A binder for this site on the Shewanella RNA 2',3'-cyclic phosphodiesterase has to satisfy two kinds of surface at once. One is a helix that displays nonpolar side chains among glutamines, and the other is an adjoining loop with acidic side chains and exposed backbone. Covering nonpolar atoms is usually favorable, whereas polar groups stripped of water need new partners.

The target sequence is: MKKRLFLGFSPDTEQIQSLLRLQSALPGPCNPVPPTNLHMTLAFLGPLSQAQQQQLIQSLNQMDKPSFSVTLDKLCLWQKPRILCLTGAPSDAALKQMAIQTQLMAAHLGLHQSEYDYQPHITLCRKAYILPQHIKVPALTLKPTQLHLYHSHNPGDGVRYRILKSWPLDKA

The starting binder is a 116-residue nanobody: QVQLQESGGGLVQAGGSLRLSCAASGNTFSIKVMGWYRQAPGKEREFVAGIGRSDTAYADSVKGRFTISRDNAKNTVYLQMNSLKPEDTAVYYCAAVLRYRNRLYWGQGTQVTVSS

All structures here are predicted, and every verdict on binding is computed from their interfaces rather than measured. Residues are numbered sequentially along each chain, not by an antibody scheme. Each variant is compared with its parent, the best design up to that point.

## Variant 1: G50I and R103K

Together, G50I and R103K are predicted to make the binder far inferior to the parent. In the parent, Gly50 of CDR2 only grazes target Ile100, and Arg103 of CDR3 grazes target Ala107. The variant cannot be placed reliably, so its contacts are unknown. A branched side chain may not fit where glycine lies against the helix, although this pair does not separate the two swaps.

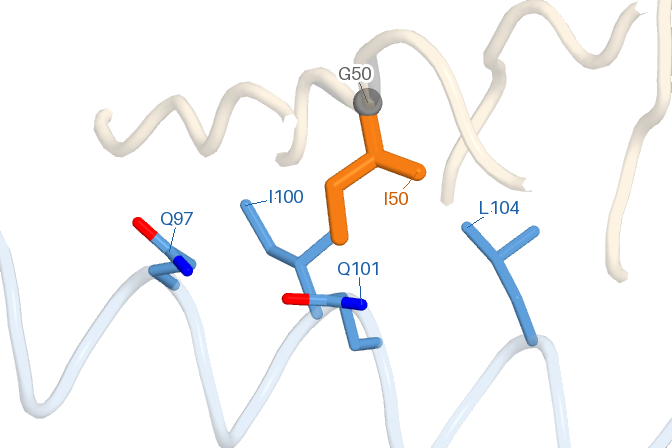
G50I is laid onto the parent's pose near target Gln97, Ile100, Gln101 and Leu104, with the old side chain gray, the new one orange and target residues blue. Only one of the repeated predictions is pictured each time, with dashes for its possible hydrogen bonds; the text counts only contacts that most of the models share.

## Variant 2: V97L and Y100N

Engineered into the parent, V97L and Y100N leave predicted binding about the same. In CDR3, Leu97 keeps valine's packing against target Ala107 and Gln113 but trades target Leu104 for Gln103. Binder Asn100 largely gives up the tyrosine's contact with target Glu115, and binder Asn102 loses its hydrogen bond to the loop. The aromatic ring seems dispensable, but neither swap is kept.

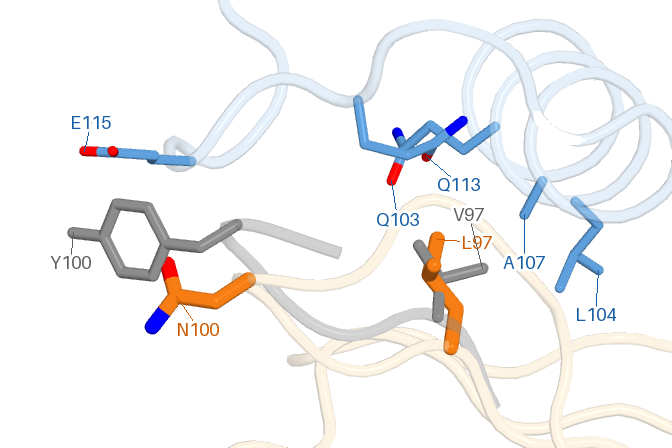
V97L and Y100N are shown with target Gln103, Leu104, Ala107, Gln113 and Glu115.

## Variant 3: G52K and L104E

With G52K and L104E in place, modelled engagement of the target is far worse. The parent's Leu104, in CDR3, packs against target Ala107 and His108 and makes a backbone hydrogen bond with that alanine, while its Gly52, in CDR2, lightly touches target Ile100. No dependable pose emerges for the variant. Both swaps bring charge toward nonpolar surface, so either could be responsible.

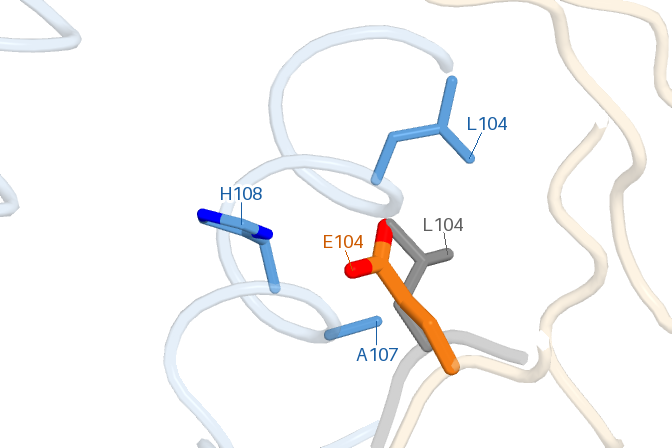
The binder's L104E swap is shown with target Leu104, Ala107 and His108.

## Variant 4: Y100G and N102R

The variant with Y100G and N102R is expected to bind more tightly than the parent. Binder Gly100 replaces ring packing against target Glu115 with a backbone-to-backbone hydrogen bond to target Ser114. Nearby in CDR3, Arg102 lies against target Leu111 and His112, giving up asparagine's bond to the backbone of target Gln113. Framework Lys63 also gains a salt bridge to target Asp64. Glycine's flexibility may let the two backbones meet. Both swaps are carried forward.

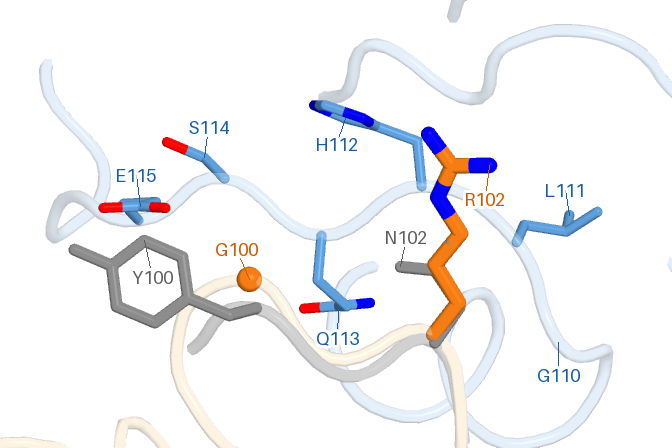
Y100G and N102R are shown along the target loop from Gly110 to Glu115.

## Variant 5: S30R and V97A

Next come S30R and V97A, and the result is a tighter predicted binder than the parent. In CDR1, Ser30 has no steady partner, whereas Arg30 forms a salt bridge with target Glu115. Binder Ala97 only brushes target Leu104, Ala107 and Gln113, against which valine packs. The gain comes despite lost contacts, including the bond from binder Gly100 to target Ser114, and could reflect the new charge pair or relief of crowding. Both swaps join the parent.

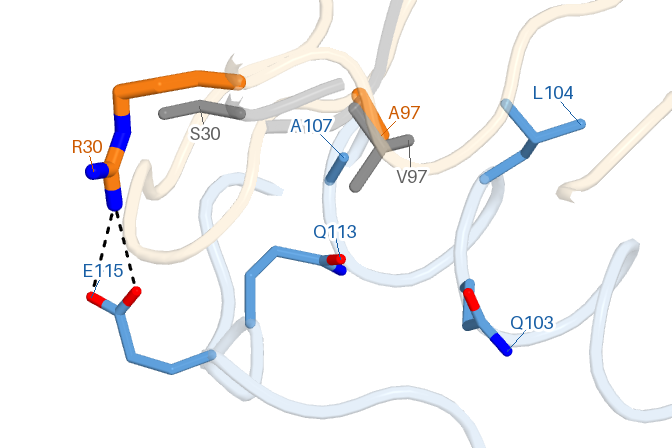
S30R and V97A are shown with target Gln103, Leu104, Ala107, Gln113 and Glu115.

## Variant 6: G100S and L104W

In predicted binding, G100S and L104W leave the design far behind the parent. No reliable pose is found. Tryptophan may be too large for the place that binder Leu104 occupies against target Ala107 and His108. Serine could also restrict the backbone where binder Gly100 skirts the target loop.

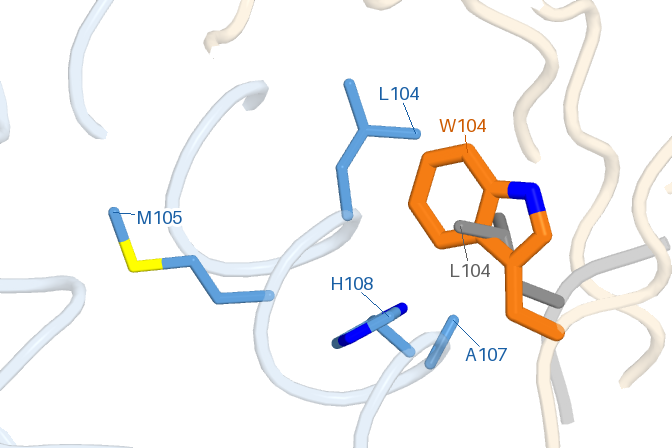
The binder's L104W swap is shown with target Leu104, Met105, Ala107 and His108.

## Variant 7: R30S and R102N

Introducing R30S and R102N roughly preserves computed binding. Binder Ser30 loses the salt bridge to target Glu115, while binder Asn102 regains its bond to the backbone of target Gln113. This variant differs from the start only by V97A and Y100G, so those two appear sufficient for the progress so far. The parent keeps both arginines.

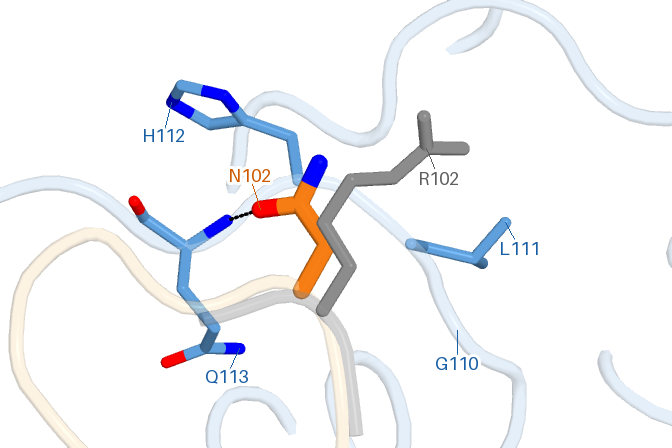
R102N is shown with target Gly110, Leu111, His112 and Gln113.

## Variant 8: V33T and R53G

With V33T and R53G, the target is predicted to be engaged less well than by the parent. In CDR1, Thr33 still packs against target Leu104 and turns valine's packing with target Gln103 into a hydrogen bond. In CDR2, Gly53 loses the salt bridge to target Asp117. That missing charge pair is a plausible cause, though burying threonine's hydroxyl may also carry a cost.

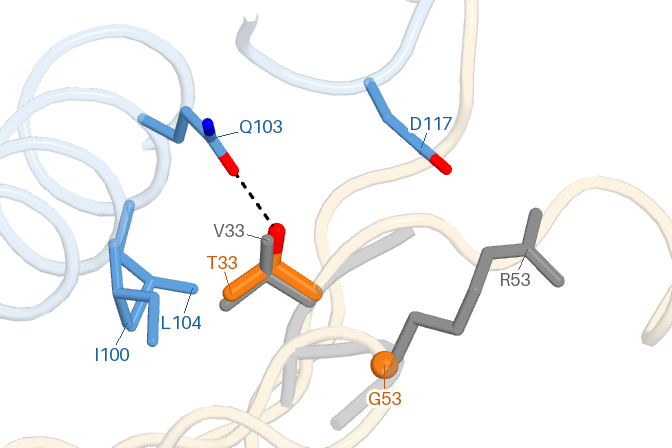
V33T and R53G are shown with target Ile100, Gln103, Leu104 and Asp117.

## Variant 9: R99L and L104W

The variant carrying R99L and L104W is expected to bind far less tightly than the parent. In CDR3, Arg99 normally pairs with target Asp117, lies along target Glu115 and hydrogen-bonds to its backbone. A leucine side chain can supply neither polar interaction. As in variant 6, no trustworthy pose emerges, which casts suspicion on the shared tryptophan without isolating it.

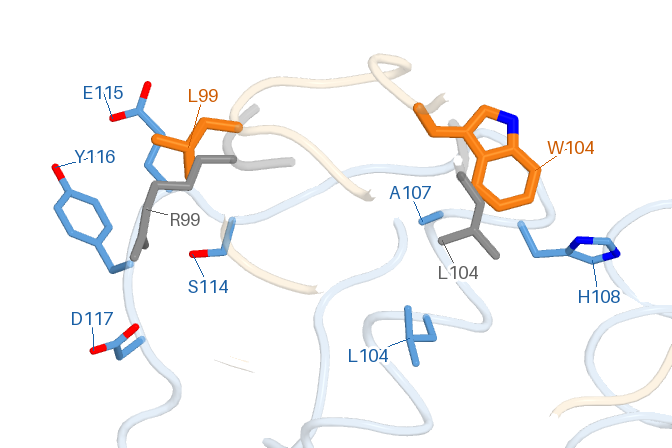
R99L and L104W are shown with target Leu104, Ala107, His108 and Ser114 through Asp117.

## Variant 10: R30F and G50S

The swaps under test are R30F and G50S, and they give a far looser predicted binder. Binder Phe30 loses the salt bridge to target Glu115, while binder Ser50, like glycine, only skims target Ile100 and Leu104. Backbone hydrogen bonds from binder Tyr58 and Asp60 also disappear. These contacts hardly explain so large a drop. Since variant 7 tolerates losing that salt bridge, the side chain added at binder position 50 is suspect, as in variant 1.

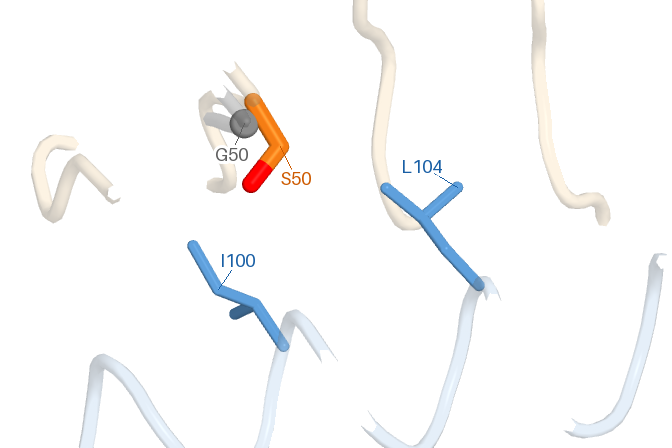
G50S is shown with target Ile100 and Leu104.

## Variant 11: T56H and L104S

T56H and L104S make the binder inferior to the parent in the prediction. In CDR2, His56 stays marginal to the helix, as threonine is. Binder Ser104 hydrogen-bonds to the backbone of target Ala107 and His108 but loses leucine's packing there. Polar contacts seem a poor replacement for that nonpolar cover, even with framework Tyr37 now reaching target Leu104.

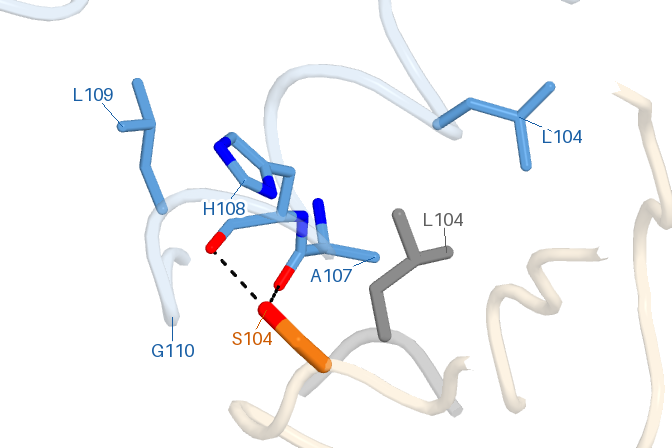
The binder's L104S swap is shown with target Leu104 and Ala107 through Gly110.

## Variant 12: R53K and R102L

Built into the parent, R53K and R102L loosen modelled binding. Binder Lys53 keeps the salt bridge to target Asp117, but binder Leu102 only grazes target Gly110 and Leu111, where arginine packs. The loss may come from reduced loop contact, or from lysine imperfectly replacing arginine's broad guanidinium group.

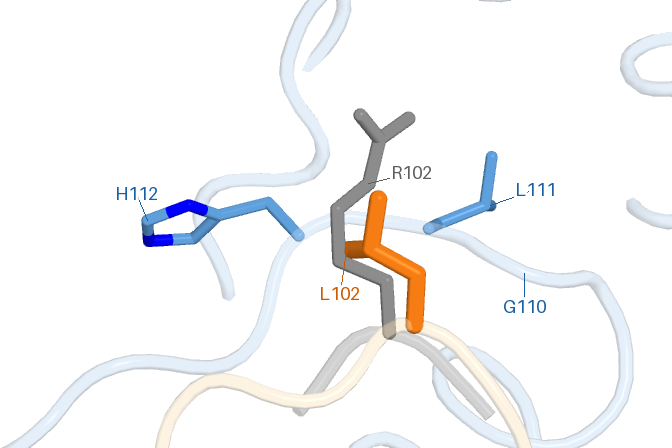
R102L is shown with target Gly110, Leu111 and His112.

## Variant 13: G35F and L98W

With G35F and L98W in place, predicted engagement is far poorer than the parent's. Gly35 of CDR1 sits just within reach of target Leu104, as Leu98 of CDR3 does of target Gln113. The variant has no convincing pose. Light contact need not mean spare room, and either aromatic ring could crowd the interface or disturb the nanobody's fold.

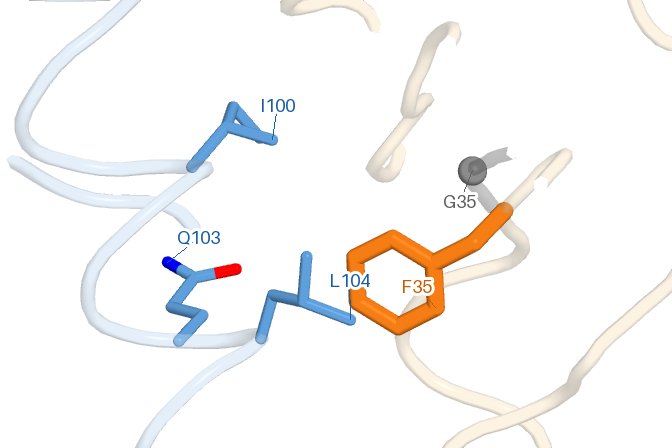
G35F is shown with target Ile100, Gln103 and Leu104.

## Variant 14: Y58N and R103K

The Y58N and R103K variant is expected to bind about as well as the parent. In CDR2, Asn58 loses the backbone hydrogen bond to target Gln97, while binder Lys103 brushes target Ala107 just as arginine does. Neither swap is kept, but the apparent tolerance of R103K points to G50I as the trouble in variant 1.

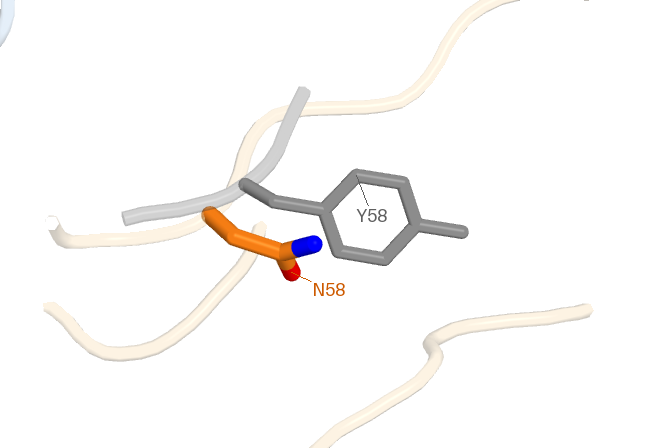
Y58N is shown with no target residue near enough to be drawn.

## Variant 15: T28V and G52A

Here T28V and G52A are evaluated, and the result is a tighter predicted binder than the parent. Position 28 in CDR1 has no steady target contact with either side chain. Binder Ala52 packs against target Ile100, which glycine scarcely reaches, and binder Gly100 regains its backbone bond to target Ser114. A methyl group filling a small nonpolar gap is the likeliest explanation, though T28V may contribute. Both swaps are carried forward.

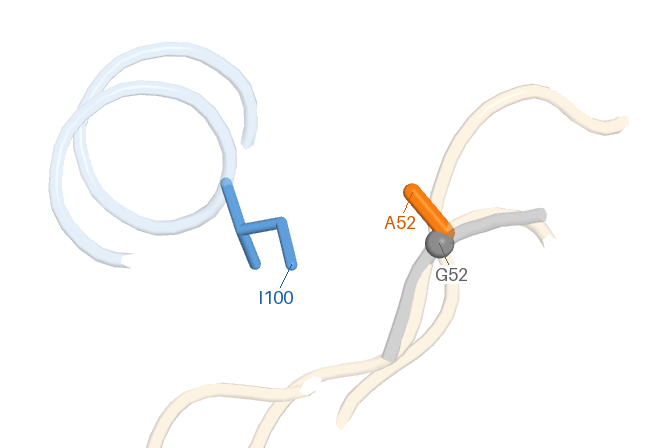
G52A is shown with target Ile100.

## Variant 16: R99K and R103M

R99K and R103M are computed to make the binder inferior to the parent. Binder Lys99 still lies against target Glu115 but loses both the bond to its backbone and the salt bridge to target Asp117. Binder Met103 remains peripheral, while binder Lys32 and Gly100 each lose a hydrogen bond to the loop. Arginine's reach and multiple donors probably matter at position 99, beyond its charge.

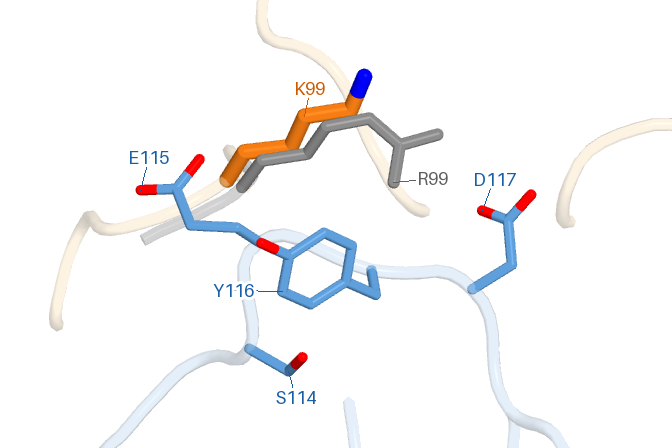
R99K is shown with target Ser114, Glu115, Tyr116 and Asp117.

## Variant 17: G35L and L98V

Placed in the parent, G35L and L98V greatly weaken predicted binding. The pose shifts: binder Leu35 grazes target Ala107 and His108 instead of target Leu104, and framework Phe47 leaves target Gln101 and Leu104 for His108. Binder Val98 stays marginal to target Gln113. Bulk at binder position 35 may push the helix out of register, which would fit variant 13, although both variants also alter position 98.

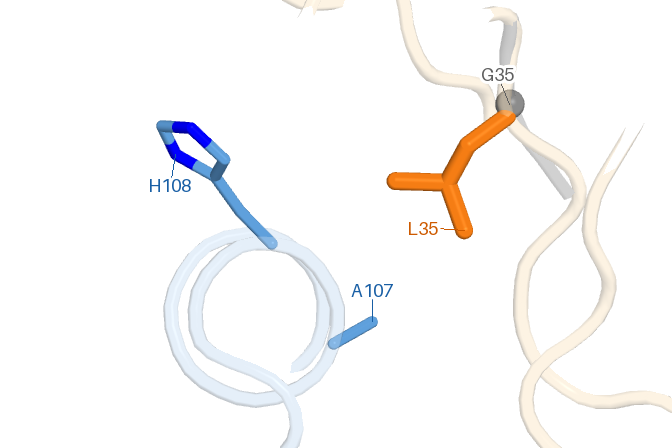
G35L is shown with target Ala107 and His108, with the parent laid onto the new pose.

## Variant 18: D55T and A97S

With D55T and A97S, the target is engaged far worse in the model than by the parent. In CDR2, Thr55 packs against target Lys96, Gln97 and Ile100 but loses aspartate's salt bridge to that lysine. Binder Ser97 brings a hydroxyl near target Leu104 and Ala107 without gaining a bond to the target, and binder Lys32 and Gly100 lose hydrogen bonds to target Gln113. Either the lost charge pair or the added polarity could be costly.

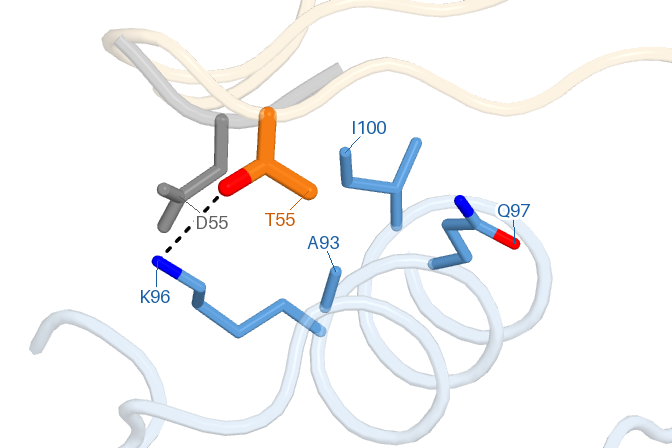
D55T is shown with target Ala93, Lys96, Gln97 and Ile100.

## What the target wants

The best design is variant 15, which carries T28V, S30R, G52A, V97A, Y100G and N102R. Its interface is modelled with confidence, and it is predicted to bind far better than the starting nanobody.

Its sequence is: QVQLQESGGGLVQAGGSLRLSCAASGNVFRIKVMGWYRQAPGKEREFVAGIARSDTAYADSVKGRFTISRDNAKNTVYLQMNSLKPEDTAVYYCAAALRGRRRLYWGQGTQVTVSS

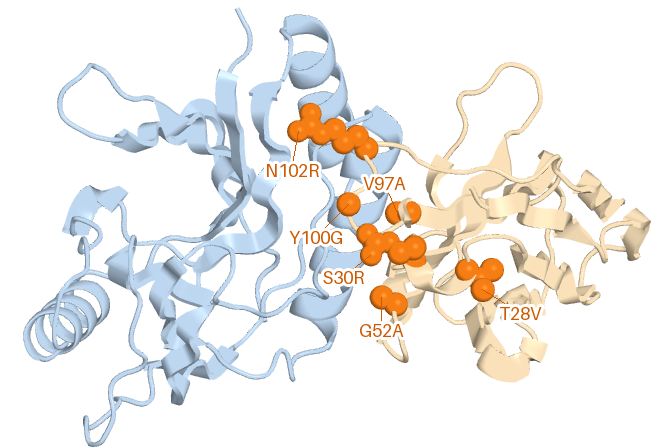
The final complex shows the target in pale blue and the binder in pale orange, with side chains that differ from the start as orange spheres.

Along the target helix from Ile100 to His108, the predictions favor a close, nonpolar fit, supplied by binder Val33, Phe47, Ala52, Ala57, Leu104 and Trp106. They also favor small binder residues facing it, with glycine at 35 and 50 and alanine at 52 and 97.

Around that patch, they favor specific polar partners. Binder Arg53 and Arg99 pair with target Asp117, and binder Asp55 with target Lys96. Binder Lys32 and a flexible Gly100 hydrogen-bond to the target loop at Gln113 and Ser114. The binder's arginines at 30 and 102 appear jointly replaceable by serine and asparagine.

Because the swaps come in pairs, these single-position preferences remain inferences. On that footing, the predictions favor avoiding side chains at binder positions 35 and 50, charge at 52, and charged, small polar or oversized replacements for binder Leu104, while leaving the charge pairs with target Asp117 and Lys96 intact.